# Side-chain swaps in a minibinder against an AraC family transcriptional regulator

The binder covers a largely helical surface of a bacterial AraC family transcriptional regulator, where hydrophobic side chains lie among polar ones and beside a cluster of arginines. The structures and binding effects described here, however plausible, are computed rather than measured.

Target sequence: MARSKGAGQLAALLRLLAEVAEAPESDLALLSSRSFTLSAESHYQKAISKSVQHLVANFRDEVRLEDLLSISGLSRPTFARQFKQHSGHSFSAFVNELRLQAARRELRDGERSVLDIALACGFRQVTFFNRLFKREMGCTPVEYRKKQRRKGGKR

Starting binder, 92 residues: MSEEERRRSLSRALFPALLAIMVVLVDTGGLTKEKAEAASDLLLEVSQGNIDDPEIRRQLREVFKEAMDFKKRFDPEEVEAIKAALEILDEL

Here is the predicted structure of the unmutated complex.
């Protein structure tokens, strides 16, 4: 963790994200069968995996911890511990990361206001979105949009 | 730096990429139930630092290659980061 602080951490992160894009249906199906172990630990990993699947599909809507407890079949203290152990993030941090990623794409690609984007991505309060965005990205949403439009070069 | 520190650092770098890729696949209709299960399991393996396993690296390469079919959904810096991750995964 020695050199991952602040904005440099995010830049290094983005550089490490080059993809494994394959026309991917059969190979991912095979991966899914291998990724599931039949050990005693597979119960918790399976429960958290189902929770992640739900979050990825639904993060733009209202997502409550109560919903994840129902999906996972776990008590609140057990879910909180197991979600963090398996995903490395609290439930709320995980959801906020999904929403931020969607917001970045909307800022780049669309014409919606920052307010409309925040709400469309699932944030309930624009002030929280603005603070979180600036903390994580190092700039405001408006500044981010301007940078992406310059890089896009459409004039 | 130690191998463990390198492993953790790389895992933290790969996690948001996988998450972004999963969201793009959902939005494009490219994420079947089987793919969603596999991608979620892979995300959890990465979060736990299990990236030295050759099978996990192979799965990561395949997912990142799929993301390139949708590279217009990512900004140019994200595309460059995805390409750089493939080079790094080949070096592990």
């Amino acid at each position: 963790m020695a050199r991952s602080k602040g904005a440099g951490q995010l830049a290094a992160l983005l550089r490490l994200l080059a993809e494994v894009a394959e026309a991917p249906e059969s190979d991912l199906a095979l991966l899914s069968s291998r990724s599931f172990t039949l050990s005693a630990e597979s119960h918790y990993q399976k429960a958290i995996s189902k929770s992640v699947q739900h979050l990825v599909a639904n993060f733009r809507d209202e997502v409550r911890l109560e919903d994840l407890l129902s999906i996972s079949g776990l008590s609140r203290p057990t879910f909180a511990r197991q979600f963090k152990q398996h995903s490395g993030h609290s439930f709320s941090a995980f959801v906020n990361e999904l929403r931020l990623q969607a917001a970045r794409r909307e800022l780049r690609d669309g014409e919606r206001s920052v307010l409309d984007i925040a709400l469309a991505c699932g944030f309930r309060q624009v002030t929280f979105f603005n603070r979180l965005f600036k903390r994580e990205m190092g700039c405001t949403p408006v500044e981010y949009r301007k940078k992406q439009r310059r890089k896009g070069g459409k004039r | 730096m130690s191998e463990e520190e390198r492993r953790r650092s790389l895992s933290r770098a790969l996690f948001p990429a996988l998450l972004a890729i999963m969201v793009v696949l959902v939005d494009t209709g490219g994420l079947t139930k089987e793919k969603a299960e596999a991608a979620s399991d892979l995300l959890l393996e990465v979060s736990q630092g299990n990236i030295d396993d050759p099978e996990i690296r192979r799965q990561l390469r395949e997912v990142f290659k799929e993301a390139m079919d949708f590279k217009k959904r990512f900004d140019p810096e994200e595309v460059e980061a995805i390409k750089a991750a493939l080079e790094i995964l080949d070096e592990l």

The binder meets this surface with helix 1, helix 2 and the loop after helix 3. Each step is compared with the parent sequence, the best design up to that point.

## Step 1: L19F

Variant L19F has much lower predicted target affinity than the parent sequence. In helix 1, L19 packs against target F94, E97, L98 and Q101, whereas the variant cannot be placed reliably. Phenylalanine is also hydrophobic, so its larger, rigid ring is the likely problem in a space that fits leucine.

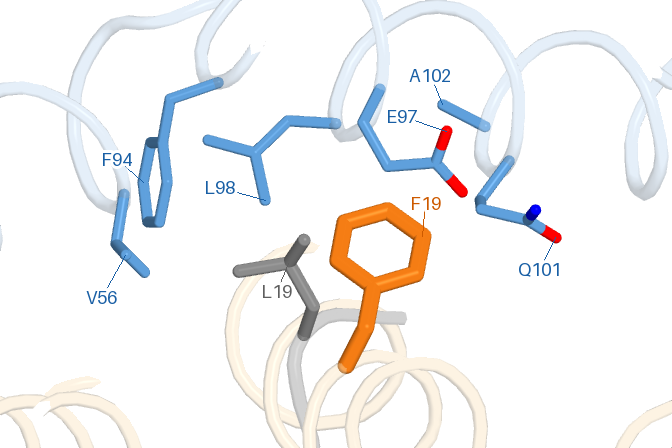
Binder swap L19F near target F94, E97, L98 and Q101, with the old side chain gray, the new one orange and target residues blue. Throughout, dashed lines are the polar contacts of just the one model drawn; some don't hold up in repeat predictions, and the text doesn't count them.

## Step 2: F15W+E62A+V63A+K65E

F15W+E62A+V63A+K65E weakens predicted binding. W15 keeps the phenylalanine's packing on target H89 and F94, and the three helix 3 positions make little or no contact. The binder shifts, gaining contacts with target V20 and Y144 but losing L19's packing on target E97 and A20's backbone hydrogen bond to target Q101. No single swap can be blamed.

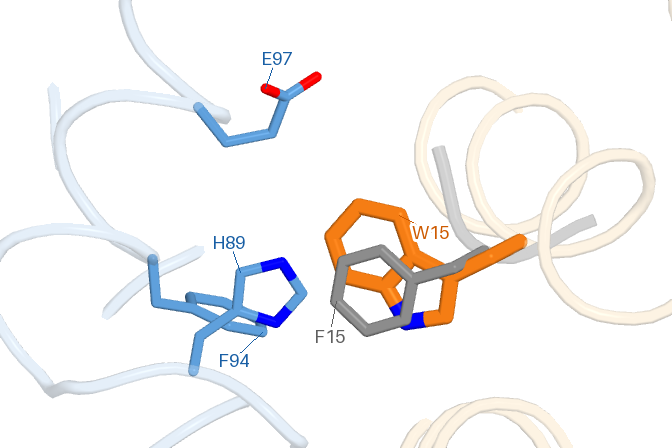
F15W near target H89, F94 and E97, with the old binder laid onto the new pose.

## Step 3: A20S+A38S+L43D+E66R

Spread over three binder helices, A20S+A38S+L43D+E66R reduces modelled binding. L43 packs on target F94, but D43 instead hydrogen-bonds to target Q53 in a different pose. Position 20 loses its bond to target Q101, and S38 and R66 make no steady contact. A charge is a poor partner for the F94 ring and may drive the rearrangement, though L43D is not tested alone.

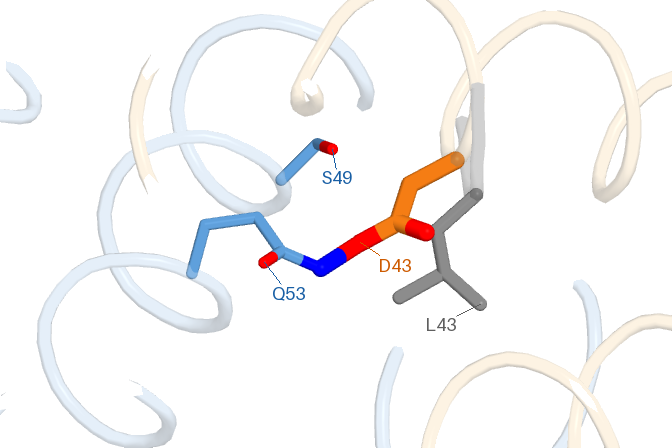
L43D near target S49 and Q53, with the old binder laid onto the new pose.

## Step 4: E37L+F64T+L86E

For variant E37L+F64T+L86E, computed affinity is far lower, and no dependable pose emerges. Of the original residues, only E37 in helix 2 has a steady contact, with target Q53. F64 and L86 may support the binder's own core, which a small polar residue or a charge could unsettle.

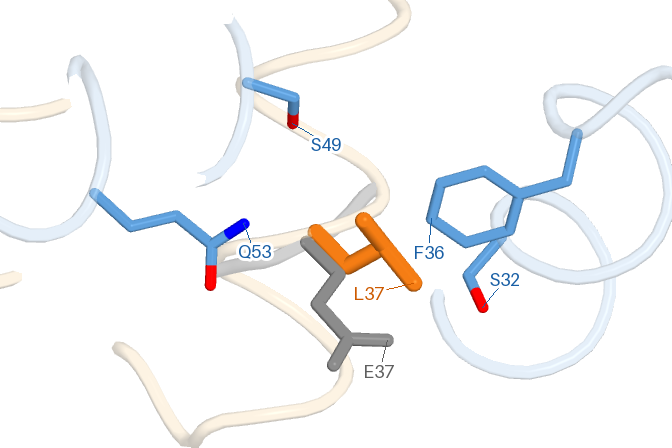
E37L near target S49 and Q53, with the variant laid onto the parent's pose.

## Step 5: E37W+S40A+E45F+L86A

E37W+S40A+E45F+L86A sharply weakens predicted binding and leaves the pose uncertain. In the parent sequence, E37 rests on target Q53, S40 lies against target S49 and V52, and E45 hydrogen-bonds to target Q45. Bulky aromatics may suit this polar stretch poorly, but shortening L86, away from the interface, could also contribute.

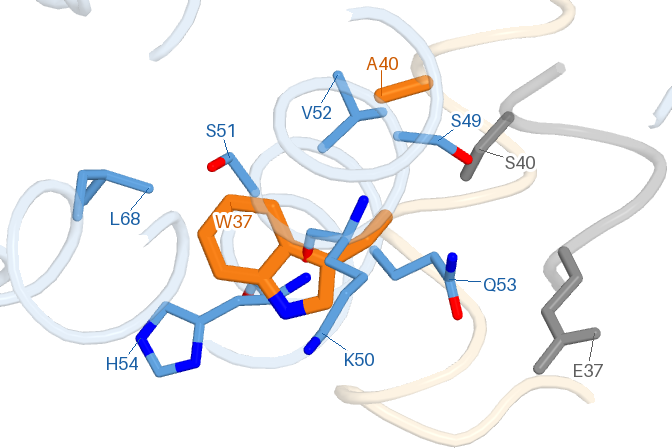
E37W and S40A near target S49, V52 and Q53, with the variant laid onto the parent's pose.

## Step 6: L60K

In binder helix 3, L60K greatly reduces expected binding, and the complex no longer models convincingly. L60 has no steady target contact, so the interface offers no explanation. The lysine may place a charge where the binder needs hydrophobic packing.

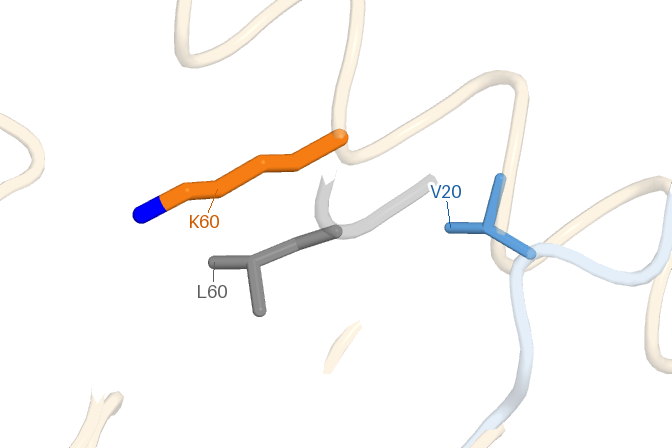
L60K near target V20, with the variant laid onto the parent's pose.

## Step 7: P16W+A38S+I82R

Variant P16W+A38S+I82R has lower predicted affinity. P16 makes a backbone hydrogen bond to target Q101, while W16 packs on target H89 and E97. The shifted binder also gains hydrogen bonds from S40 to target S49 and Q53, so these added contacts do not explain the decline. S38 and R82 have no steady target partner, and I82R might disturb the fold.

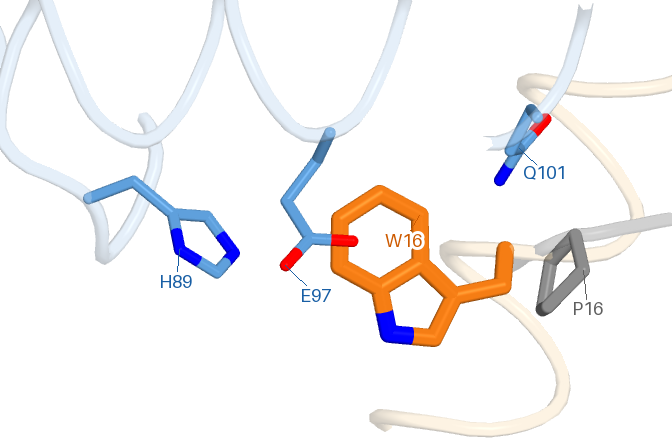
P16W near target H89, E97 and Q101, with the old binder laid onto the new pose.

## Step 8: L14I+K65R+E66L+L86Q

L14I+K65R+E66L+L86Q weakens modelled binding severely, with no reliable placement. None of the four original residues steadily touches the target. Replacing L86 has now accompanied a lost pose with glutamate, alanine and glutamine, which suggests a structural role, although other swaps are always present.

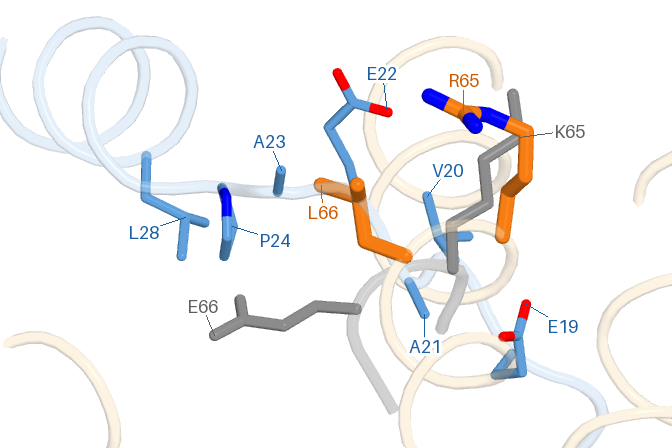
E66L and K65R near target E19, V20 and E22, with the variant laid onto the parent's pose.

## Step 9: A84P

Within binder helix 4, A84P reduces predicted binding. Neither residue contacts the target, yet the pose shifts, binder A20 and F74 lose backbone hydrogen bonds to target Q101 and R108, and E37 leaves target Q53. Proline lacks the backbone hydrogen that a helix needs, so a distortion may spread to the interface.

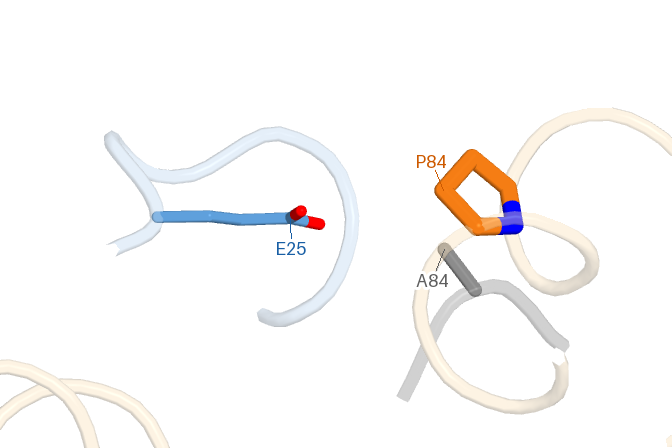
A84P near target E25, with the old binder laid onto the new pose.

## Step 10: A36S+E77D+E78Q

Variant A36S+E77D+E78Q has higher predicted affinity and becomes the parent sequence. In helix 4, D77 forms a salt bridge with target K151 that E77 lacks. Where E78 only grazes target R104, Q78 packs on it and hydrogen-bonds to target Q101, as an amide readily can. Position 36 stays marginal, beside target Q53.

The pose shifts, bringing V23 onto target A102 and D27 onto target R105, while R73 comes near the like charge of R105. A20's bond to target Q101 and D75's packing on target R108 are lost. The helix 4 contacts plausibly help, but the credit belongs to the set.

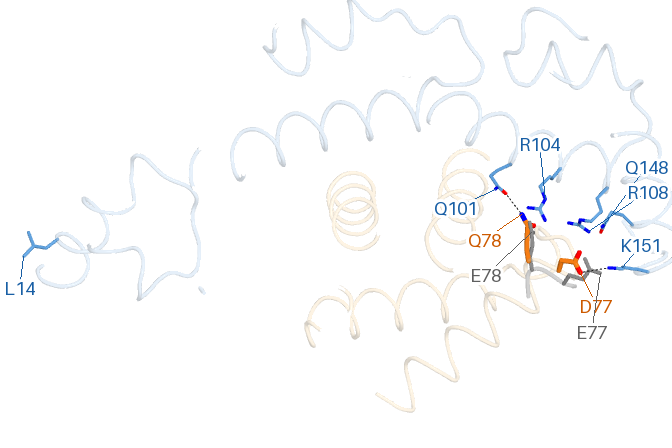
E78Q and E77D near target Q101, R104 and K151.

## Step 11: P16D

P16D strengthens predicted binding and is carried forward. P16 by now only brushes target Q101, and D16 sits near the like charge of target E97, which cannot explain a gain. As the pose shifts, however, L19 packs on target Q101. Removing proline may let helix 1 seat better, although the earlier tryptophan combination shows that removal alone does not guarantee improvement.

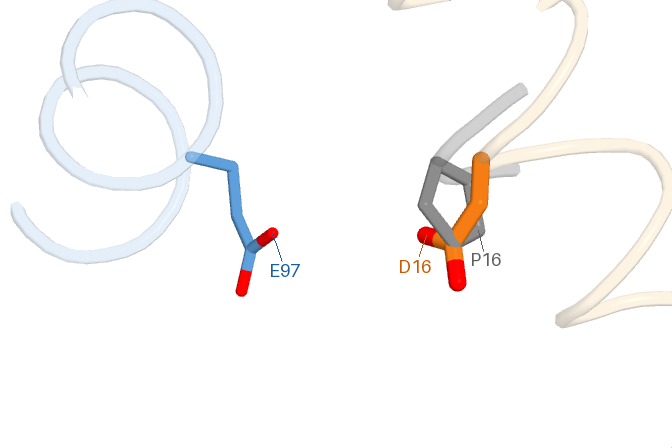
P16D near target E97, with the old binder laid onto the new pose.

## Step 12: Q48L

In binder helix 2, Q48L weakens computed binding. Both side chains pack on target H86. The binder shifts and S47 gains a hydrogen bond to the H86 backbone, but L19 and V24 lose their packing on target Q101 and R105. The cost seems to fall on helix 1.

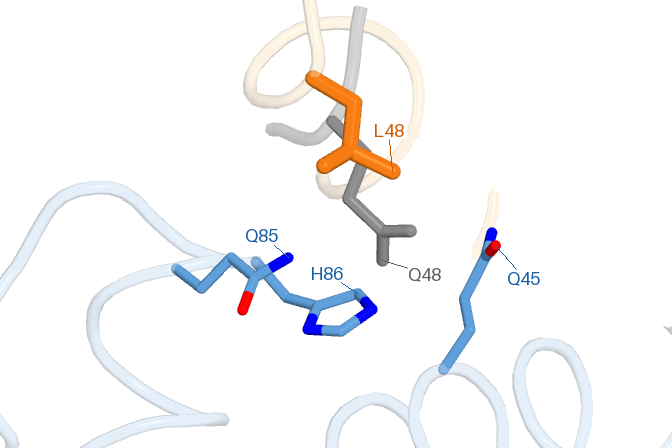
Q48L near target Q45, Q85 and H86.

## Step 13: A38L+L44I+K72E+R73H

For variant A38L+L44I+K72E+R73H, predicted affinity is higher, and all four swaps are kept. In a shifted pose, I44 retains the leucine's contacts with target I48, S49 and H86 and trades S87 for Q45. Position 38 still has no steady contact.

In the loop, E72 keeps the backbone hydrogen bond to target R108, and H73 adds one to R108 while keeping that to target R105. Removing two positive charges beside these arginines should ease repulsion, though no swap is isolated.

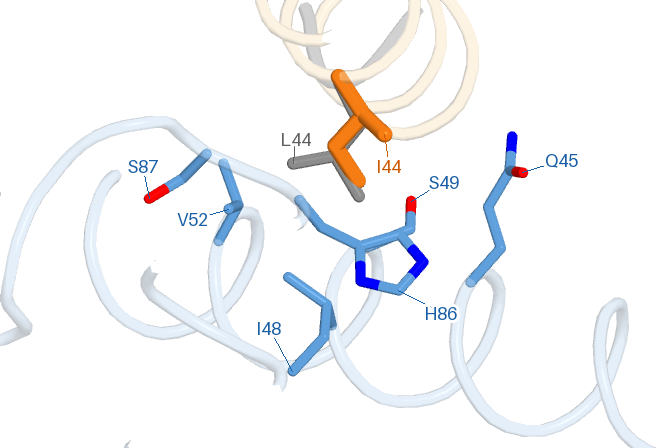
L44I near target Q45, I48, S49, H86 and S87.

## Step 14: Q48L

On the new parent sequence, Q48L leaves predicted binding essentially unchanged and is not kept. Leucine again packs on target H86, and L19 again loses target Q101, this time without the loss of V24's contact. The swap's cost appears to depend on its background.

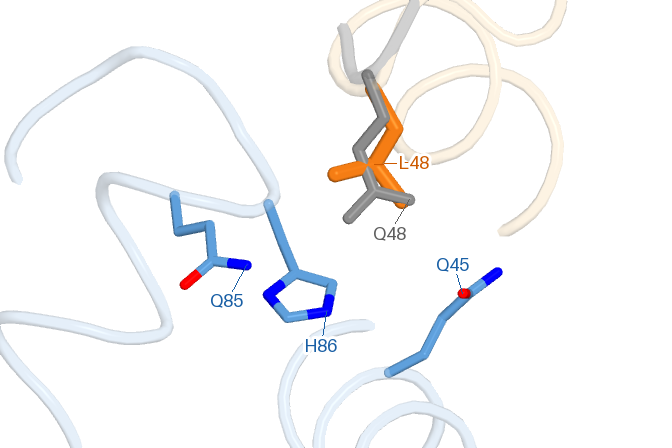
Q48L near target Q45, Q85 and H86.

## Step 15: F15W+V26N+Q48L

Across binder helices 1 and 2, F15W+V26N+Q48L leaves modelled binding about as it is, so the parent sequence stands. W15 retains target H89 and F94, adds packing on E97 and hydrogen-bonds to the S87 backbone. N26 keeps the valine's contact with target V56 and bonds to its backbone, while L48 stays on target H86. V24 loses target R105, which may offset the new bonds.

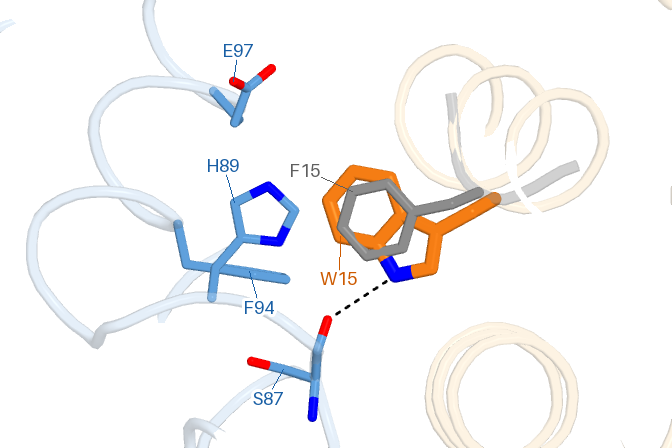
F15W near target S87, H89, F94 and E97.

## The resulting design

The best design comes from step 13 and carries P16D+A36S+A38L+L44I+K72E+R73H+E77D+E78Q. It is predicted to bind far better than the start, with a confidently modelled interface.

Final binder: MSEEERRRSLSRALFDALLAIMVVLVDTGGLTKEKSELASDLLIEVSQGNIDDPEIRRQLREVFKEAMDFKEHFDPDQVEAIKAALEILDEL

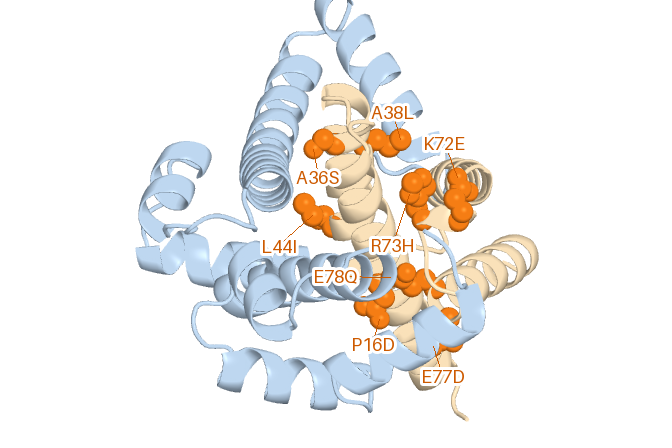
The whole final complex, with the target pale blue, the binder pale orange and side chains that differ from the start as orange spheres.

## What this target wants from a binder

The predictions favor a hydrophobic center around target F94, with an aromatic at binder position 15 and leucines at 19 and 43. Binder M22, V23 and V26 extend it over target V56 and F59, and I44 covers target I48. Polar residues border it, with binder D41, E45 and S47 bonding to target S49, Q45 and S87.

Near the target's arginines, the models favor acidic or neutral side chains. Binder D27 pairs with target R60 and R105, D75 with R104, and Q78 bonds to Q101, while the backbone of binder positions 72 and 73 holds R105 and R108. Aspartate is preferred to proline at binder position 16, and leucine offers nothing over glutamine at 48.

The predictions argue against phenylalanine at binder position 19, lysine at 60 and proline at 84. Less certainly, because these swaps come in groups, they discourage a charge at 43, large hydrophobic residues at 37 and 45, and replacing F64, I82 or L86.